Interviewer: An exposed phenylalanine sits on the strands of this site, with a second one beside it. What protein is this, and what are we pairing with it?

Designer: It is a cold shock domain-containing protein from Fibrobacter sp., and the binder is a nanobody. The structures are models, and every effect on binding is a computed estimate with no experimental test behind it.

Interviewer: The target sequence is: MPSGRVRFFNDIIGSGFIESECEPGVIRFSYRDISKTGYRIVNEGQRVAFKLLRTERGPVAVEIIPEADQQ

The starting nanobody is: QVQLQESGGGLVQAGGSLRLSCAASGRISSKYDLGWYRQAPGKERELVATIDYKGKPFYADSVRGRFTIARDNAKNTVYLQMNSLNPEDTAVYYCNAMYVDRGTGRDDDYWGQGTQVTVSS

The two are predicted to dock like this:
Amino acid sequence: MPSGRVRFFNDIIGSGFIESECEPGVIRFSYRDISKTGYRIVNEGQRVAFKLLRTERGPVAVEIIPEADQQ
Amino acid sequence: QVQLQESGGGLVQAGGSLRLSCAASGRISSKYDLGWYRQAPGKERELVATIDYKGKPFYADSVRGRFTIARDNAKNTVYLQMNSLNPEDTAVYYCNAMYVDRGTGRDDDYWGQGTQVTVSS
Repeated sequence: MPSGRVRFFNDIIGSGFIESECEPGVIRFSYRDISKTGYRIVNEGQRVAFKLLRTERGPVAVEIIPEADQQ
Repeated sequence: QVQLQESGGGLVQAGGSLRLSCAASGRISSKYDLGWYRQAPGKERELVATIDYKGKPFYADSVRGRFTIARDNAKNTVYLQMNSLNPEDTAVYYCNAMYVDRGTGRDDDYWGQGTQVTVSS
């Protein structure tokens, strides 16, 4: 499962970009695809795992799982 | 309902400049994130720049320092100033407007039809 860091997230509209460890550039995502309960947000710099979908309008990240810093 | 129309594309020599405009029909609230994407032949559509509702821009690494995004909410328009163009900037450029109402779950993801930018060496 690809991983990366959140490069940008607009919490008001719930959209952002992930800088992937596996390919150059940034990958678009929506808050709807953040895998957590409650209010779905992530922070800039937060490490995430995700599924990459390649669409007509470019790559998007889905099934985004924020990683815990320490366990 | 929003429809987006890009303009300002064309042919330009390397090192030159172009300014793209994207006008919306209907009301683009200041709540929308606005952006530009591009797609070169044989490649995936990629982010160029976005500008959020507060006017904070975000740029792809390949264009940072050369391109500037701006929005004019009174005119329902977003602009992309492209300086120091090189042949690798050749692509169809698409305007995007994105809004999500987290309270109601309504979201809008509008795209324009694209405008061709061709940079000759």

How do they meet?

Designer: Numbering runs sequentially along each chain, without an antibody scheme. That phenylalanine is the target's F17, covered by the binder's L47, T50 and F58, and its neighbor is F8. A target loop presents N10, I12 and I13 to the CDRs, while the target's R7, R28 and R32 pair with binder aspartates. Each design is compared with the parent sequence, meaning the best one so far.

Interviewer: Would ordering D33I+R102K+D109T give me a better binder than I have now?

Designer: No, a worse one is predicted. In the parent sequence, the binder's D33 hydrogen bonds to the target's N10, R102 hydrogen bonds to target Y39 and the R40 backbone, and D109 forms a salt bridge with target R28. The new design has no reliable pose, so the loss can't be assigned to one mutation.

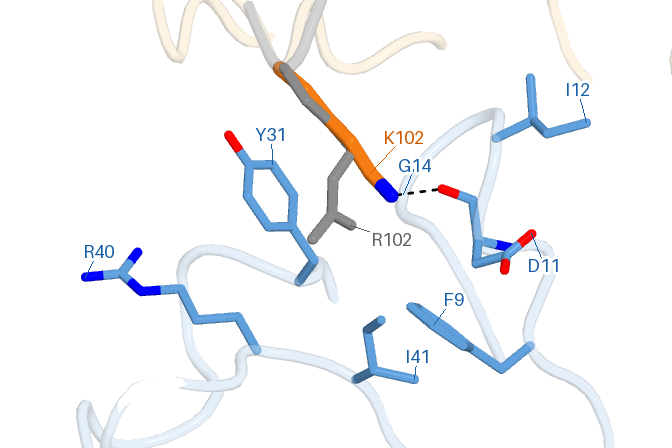
R102K near target Y31 and R40, with the old side chain in gray, the new one in orange and target residues in blue. Throughout, dashed lines are the polar contacts of just the one model drawn; the text follows the consensus of the predictions, so the two can differ.

Interviewer: Characterize the binding outcome of Y53P+N96W+R102K.

Designer: Predicted binding is essentially unchanged. In CDR2, proline trades the tyrosine's packing on target I12 for I13. In CDR3, W96 loses a faint contact with target R28, and K102 hydrogen bonds to the target backbone at D11 and I12 instead of reaching Y39. The lysine seems tolerable, perhaps because it finds other partners.

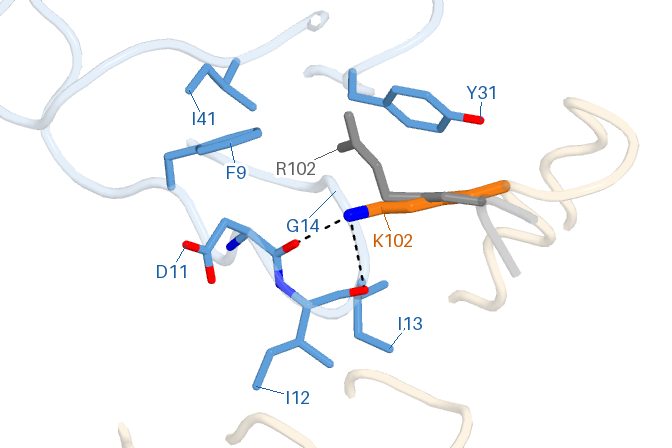
R102K beside target D11, I12 and Y31.

Interviewer: Would R102K+R106I+D109Y hurt the binder's grip on the target?

Designer: Yes, it is expected to weaken binding greatly, and no dependable pose emerges. The binder gives up R106, which only grazed target R32, and the D109 salt bridge to target R28. Since K102 was tolerated in other company, I suspect those two changes, but can't separate them.

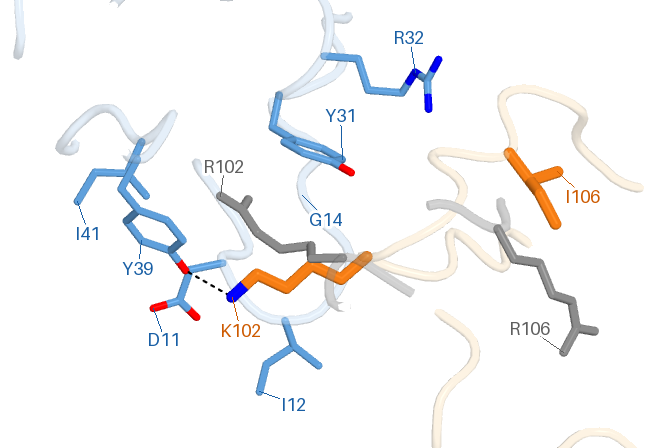
R102K+R106I near target Y31, R32 and Y39.

Interviewer: I'm curious whether Y53V+F58V+D109W holds the target more firmly than the parent sequence does.

Designer: No, far less firmly, by prediction. The binder's F58 in CDR2 spanned target R7, F8, F17 and V26, and valine may be too short to cover that patch. The ring on target I12 and the salt bridge to R28 also go, and without a trustworthy pose the cause stays uncertain.

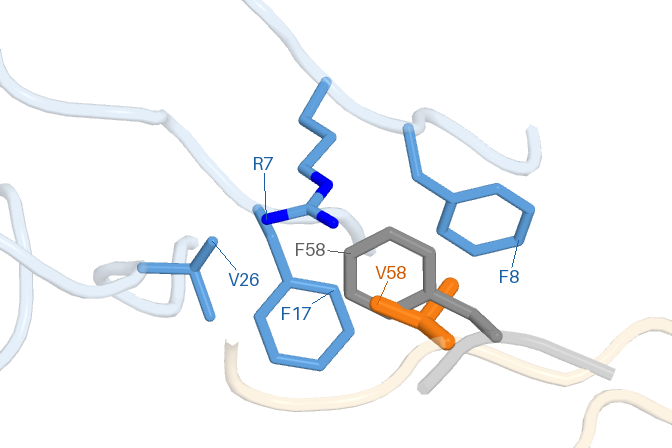
F58V with target R7, F8, F17 and V26.

Interviewer: Would Y32N+G105S give me a better binder?

Designer: Yes, a better binder is predicted, and this becomes the parent sequence. In CDR1, Y32 had no consistent contact, while asparagine brushes target I13. In CDR3, S105 only grazes target R32, where glycine made a backbone hydrogen bond, and R102 loses its contacts with target Y31 and Y39. The contacts don't explain the gain.

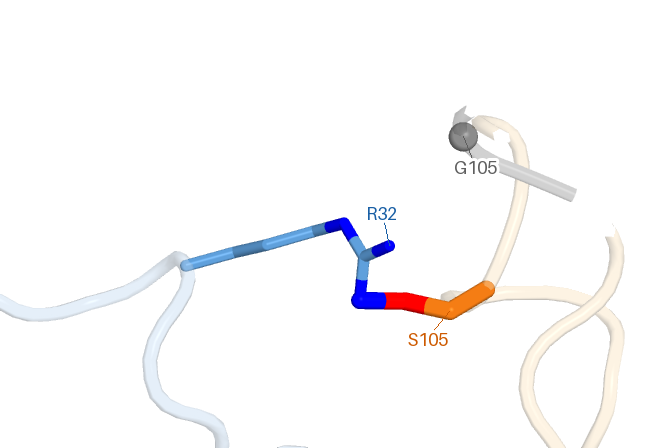
G105S beside target R32, with the old binder laid onto the new pose.

Interviewer: How would you characterize F58L+M98V+S105G?

Designer: Binding is about the same in the model. The binder's L58 keeps target R7, F8 and F17 but misses V26, and V98 keeps I13 but loses S15. G105, like serine, just brushes target R32. The binder's Y37 and T50 gain packing on F17 and F8 respectively, which may compensate for the smaller side chains.

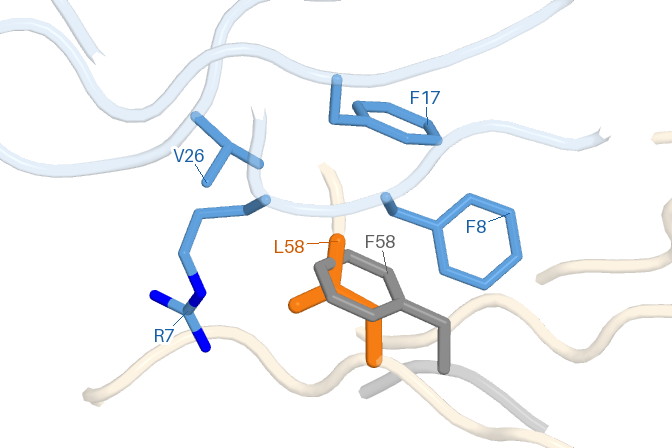
F58L with target R7, F8, F17 and V26.

Interviewer: Would K56R+V100I+S105R hurt the grip?

Designer: No, predicted binding holds steady. The binder's K56 had a salt bridge with the target's E44, whereas arginine only skims F8. I100 rests on target I13 as valine did, and R105 makes a backbone hydrogen bond to target R32. The loss and the gain may cancel.

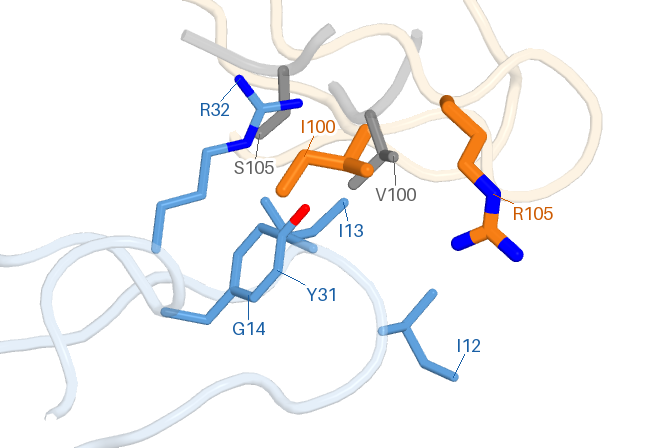
V100I+S105R near target I13 and R32.

Interviewer: Does D33H+F58D+V100F leave the target bound more firmly?

Designer: No, much less firmly in the prediction, with no convincing pose. Aspartate at binder position 58 would put a charge against target F8 and F17, where shedding its water is costly. Rings also replace D33 and V100, both of which lay against target I13, so crowding could contribute.

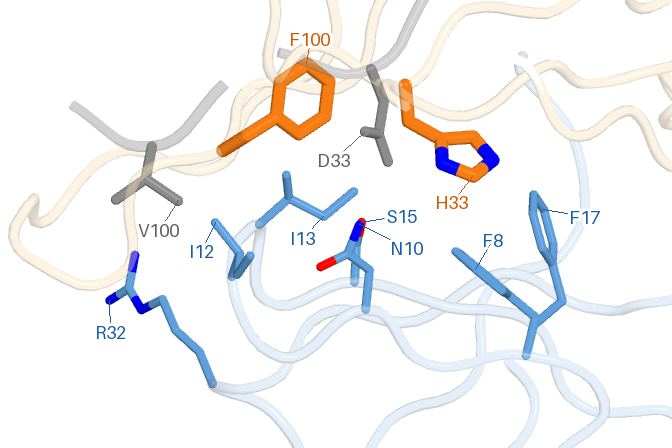
V100F+D33H around target N10 and I13.

Interviewer: Would I get a better binder from N32D+N96S+G103N?

Designer: No, the model expects a worse one. The binder loses light contacts from position 32 to target I13 and from 96 to R28, while 103 makes no lasting contact either way. Its M98 shifts from target S15 to R28. These small changes offer no clear explanation.

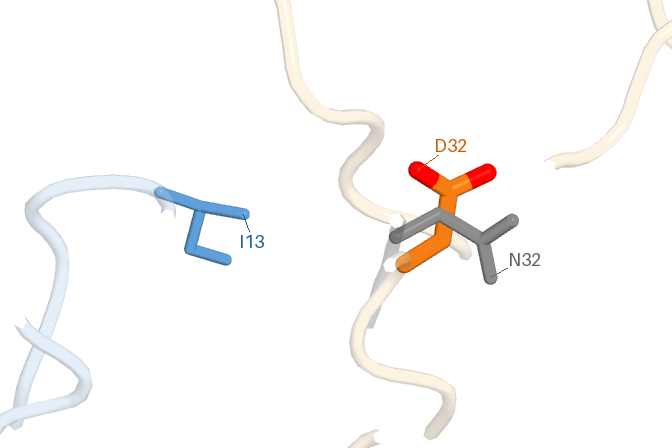
N32D near target I13.

Interviewer: What is the binding outcome of D33N+Y99F+G103D?

Designer: Computed binding is about unchanged. The binder's N33 still packs on target I13 but loses the hydrogen bond to N10, so that bond looks dispensable here, perhaps because asparagine preserves aspartate's size and polarity. F99 grazes I13 as tyrosine did, and D103 finds no steady partner.

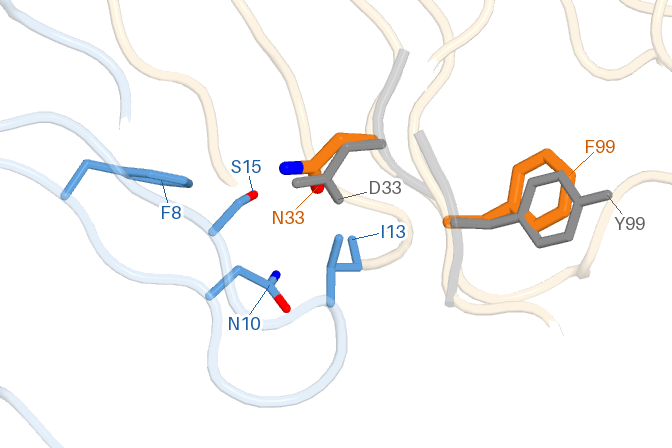
D33N+Y99F near target N10 and I13.

Interviewer: Would N32I+R106N hurt binding?

Designer: Yes, it should weaken it, according to the model. In this parent sequence, the binder's R106 forms a salt bridge with the target's own D33, whereas asparagine merely brushes target R32. The binder's I32 also loses the light touch on target I13. Either change could matter.

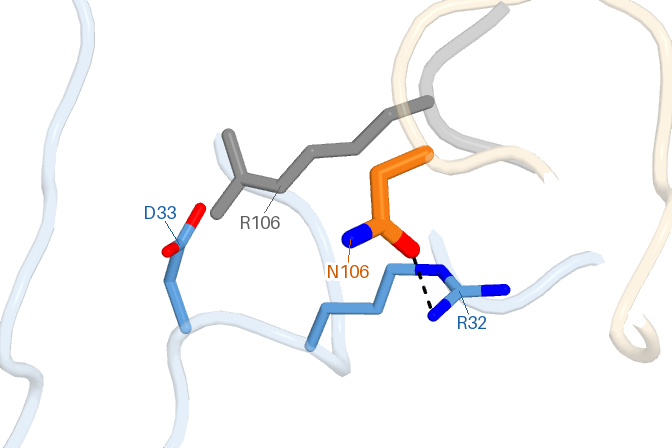
R106N near target R32 and D33.

Interviewer: I'd like your view on whether N32Y+M98F+S105Q binds more firmly.

Designer: No, less firmly, as modeled. The restored binder Y32 has no regular contact, and F98 packs on target S15 and R28 but leaves I13. Q105 gains a backbone hydrogen bond to target R32. Three designs replacing N32 have now lost ground, which suggests asparagine suits that position, though each carried other mutations.

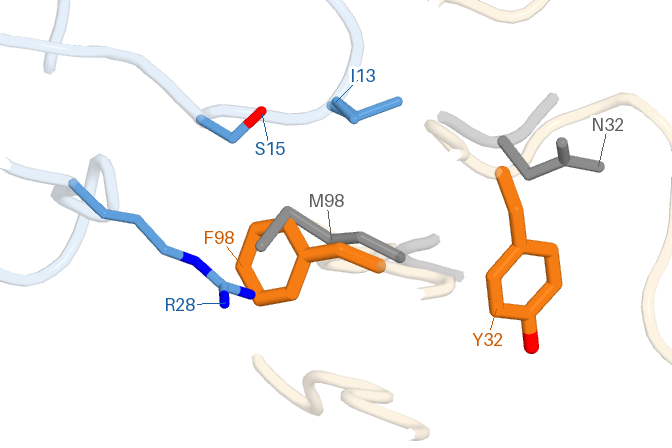
M98F+N32Y near target I13, S15 and R28.

Interviewer: Would ordering K31D+T50S+D109R get me a better binder?

Designer: No, an equivalent one is predicted. The binder's D31 and S50 keep the packing on target I12 and F17, respectively. R109 replaces the salt bridge to target R28 with packing, despite their like charges. Arginines can stack, which may help here, and losing that bridge seems insufficient to explain the earlier losses involving D109.

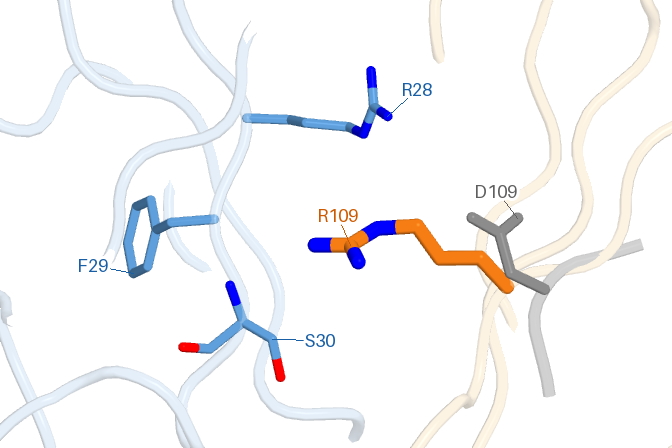
D109R beside target R28 and S30.

Interviewer: Characterize the outcome of F58W+V100A.

Designer: Predicted binding is impaired. The binder's W58 keeps target R7 and V26 but loses both F8 and F17, so the larger ring apparently fits less well. A100 hardly reaches target I13, and the binder's E44 stops packing on target R54. Both mutations thin the hydrophobic contact, and they may share responsibility.

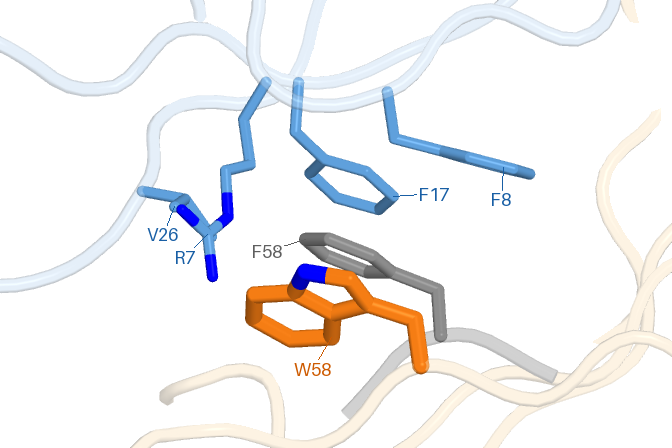
F58W with target R7, F8, F17 and V26.

Interviewer: Would Y53E+R106K+D108Y hurt the grip?

Designer: No, it is predicted to improve it, so this is the new parent sequence. The binder's E53 lightly touches target N10 and I12, where tyrosine packed on I12. K106 gives up the salt bridge to target D33, and position 108 has no stable contact before or after. The binder's Y37 gains packing on target F17, and M98 on R28. A small reseating may help, but no single mutation can be credited.

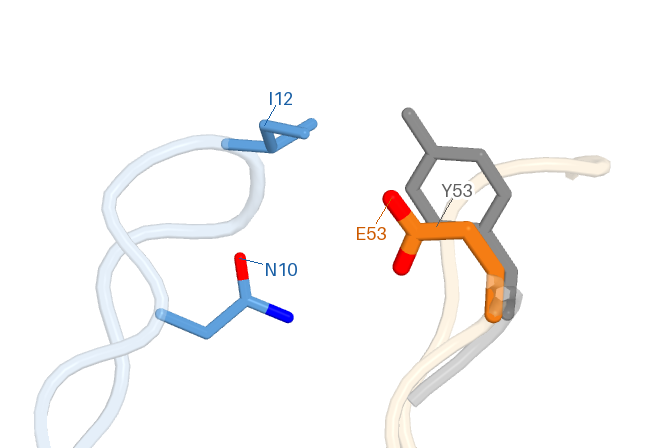
Y53E beside target N10 and I12.

Interviewer: Does K31F+D33L hold the target more firmly?

Designer: No, far less firmly, the model says. In CDR1, F31 loses the lysine's packing on target I12. L33 packs on target F8, giving up aspartate's hydrogen bonds to N10 and S15 and its contact with I13. The binder's Y37 also leaves F17. Designs with isoleucine, histidine or leucine at 33 all fare badly while asparagine is tolerated, so I infer that a small polar residue fits best.

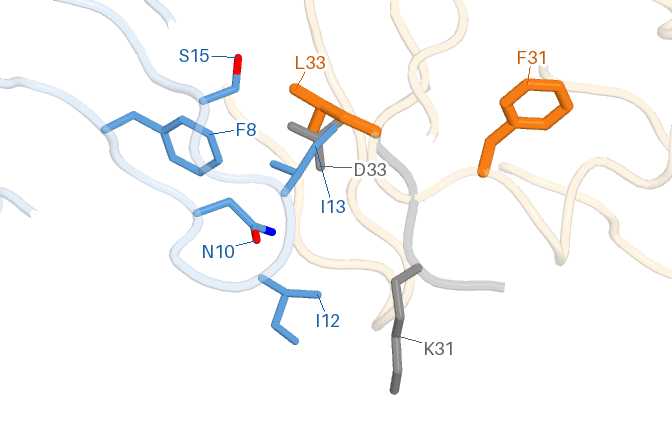
D33L+K31F near target F8, N10, I12 and S15.

Interviewer: Would F58L+Y99T+S105G give me a better binder than the parent sequence?

Designer: Yes, a better one is predicted, and it is carried forward. The binder's L58 again keeps target R7, F8 and F17 while releasing V26. T99 brushes target I13, which tyrosine no longer reached, and G105 regains its backbone hydrogen bond to target R32. Elsewhere, the binder's T50 packs on F8 and E53 hydrogen bonds to N10, though a few other contacts go. F58L and S105G were neutral alongside M98V, so the gain may depend on T99, on keeping M98 or on the changed parent sequence.

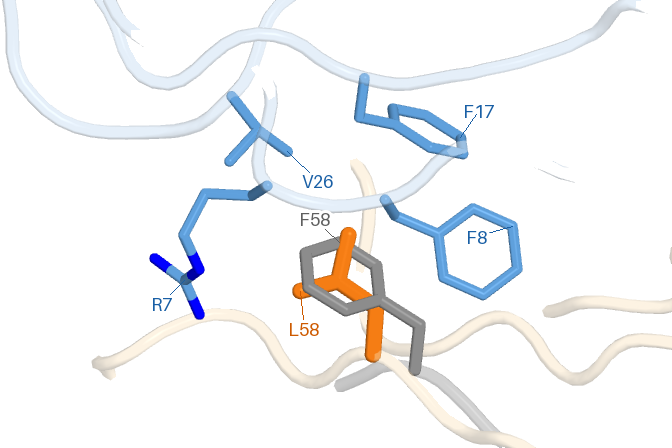
F58L against target R7, F8, F17 and V26.

Interviewer: Which design is best overall?

Designer: That last one, with a confidently modeled interface and predicted binding far better than at the start. It carries Y32N+Y53E+F58L+Y99T+R106K+D108Y, with position 105 back to glycine.

Its sequence is: QVQLQESGGGLVQAGGSLRLSCAASGRISSKNDLGWYRQAPGKERELVATIDEKGKPLYADSVRGRFTIARDNAKNTVYLQMNSLNPEDTAVYYCNAMTVDRGTGKDYDYWGQGTQVTVSS

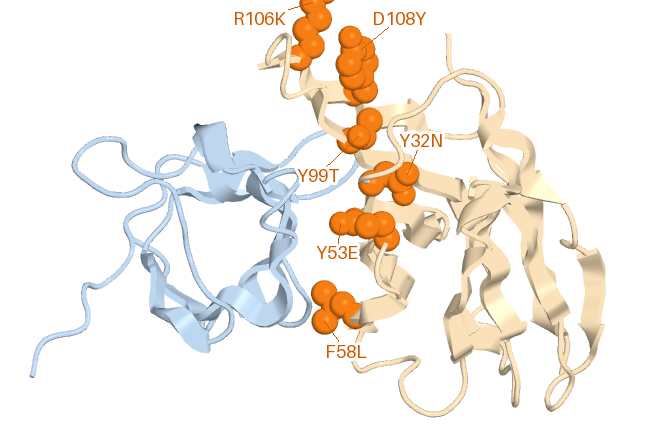
The whole final complex, with the target in pale blue, the binder in pale orange and side chains that differ from the start as orange spheres.

Interviewer: What does this target want from a binder?

Designer: The predictions favor hydrophobic cover over target F8 and F17, supplied by the binder's Y37, L47, T50 and leucine or phenylalanine at 58. Along the target's N10 to I13 loop, they favor aspartate or asparagine at binder position 33, valine or isoleucine at 100, and probably asparagine at 32, with glutamate at 53 offering a hydrogen bond to N10.

Around that core, the binder's E44, D61, D107 and D109 pair with target R54, R7, R32 and R28, respectively, although the bridge from 109 appears replaceable. The predictions argue against valine, aspartate or tryptophan at 58, larger or greasy residues at 33, and alanine or phenylalanine at 100. Every design combines mutations, so these preferences remain inferences.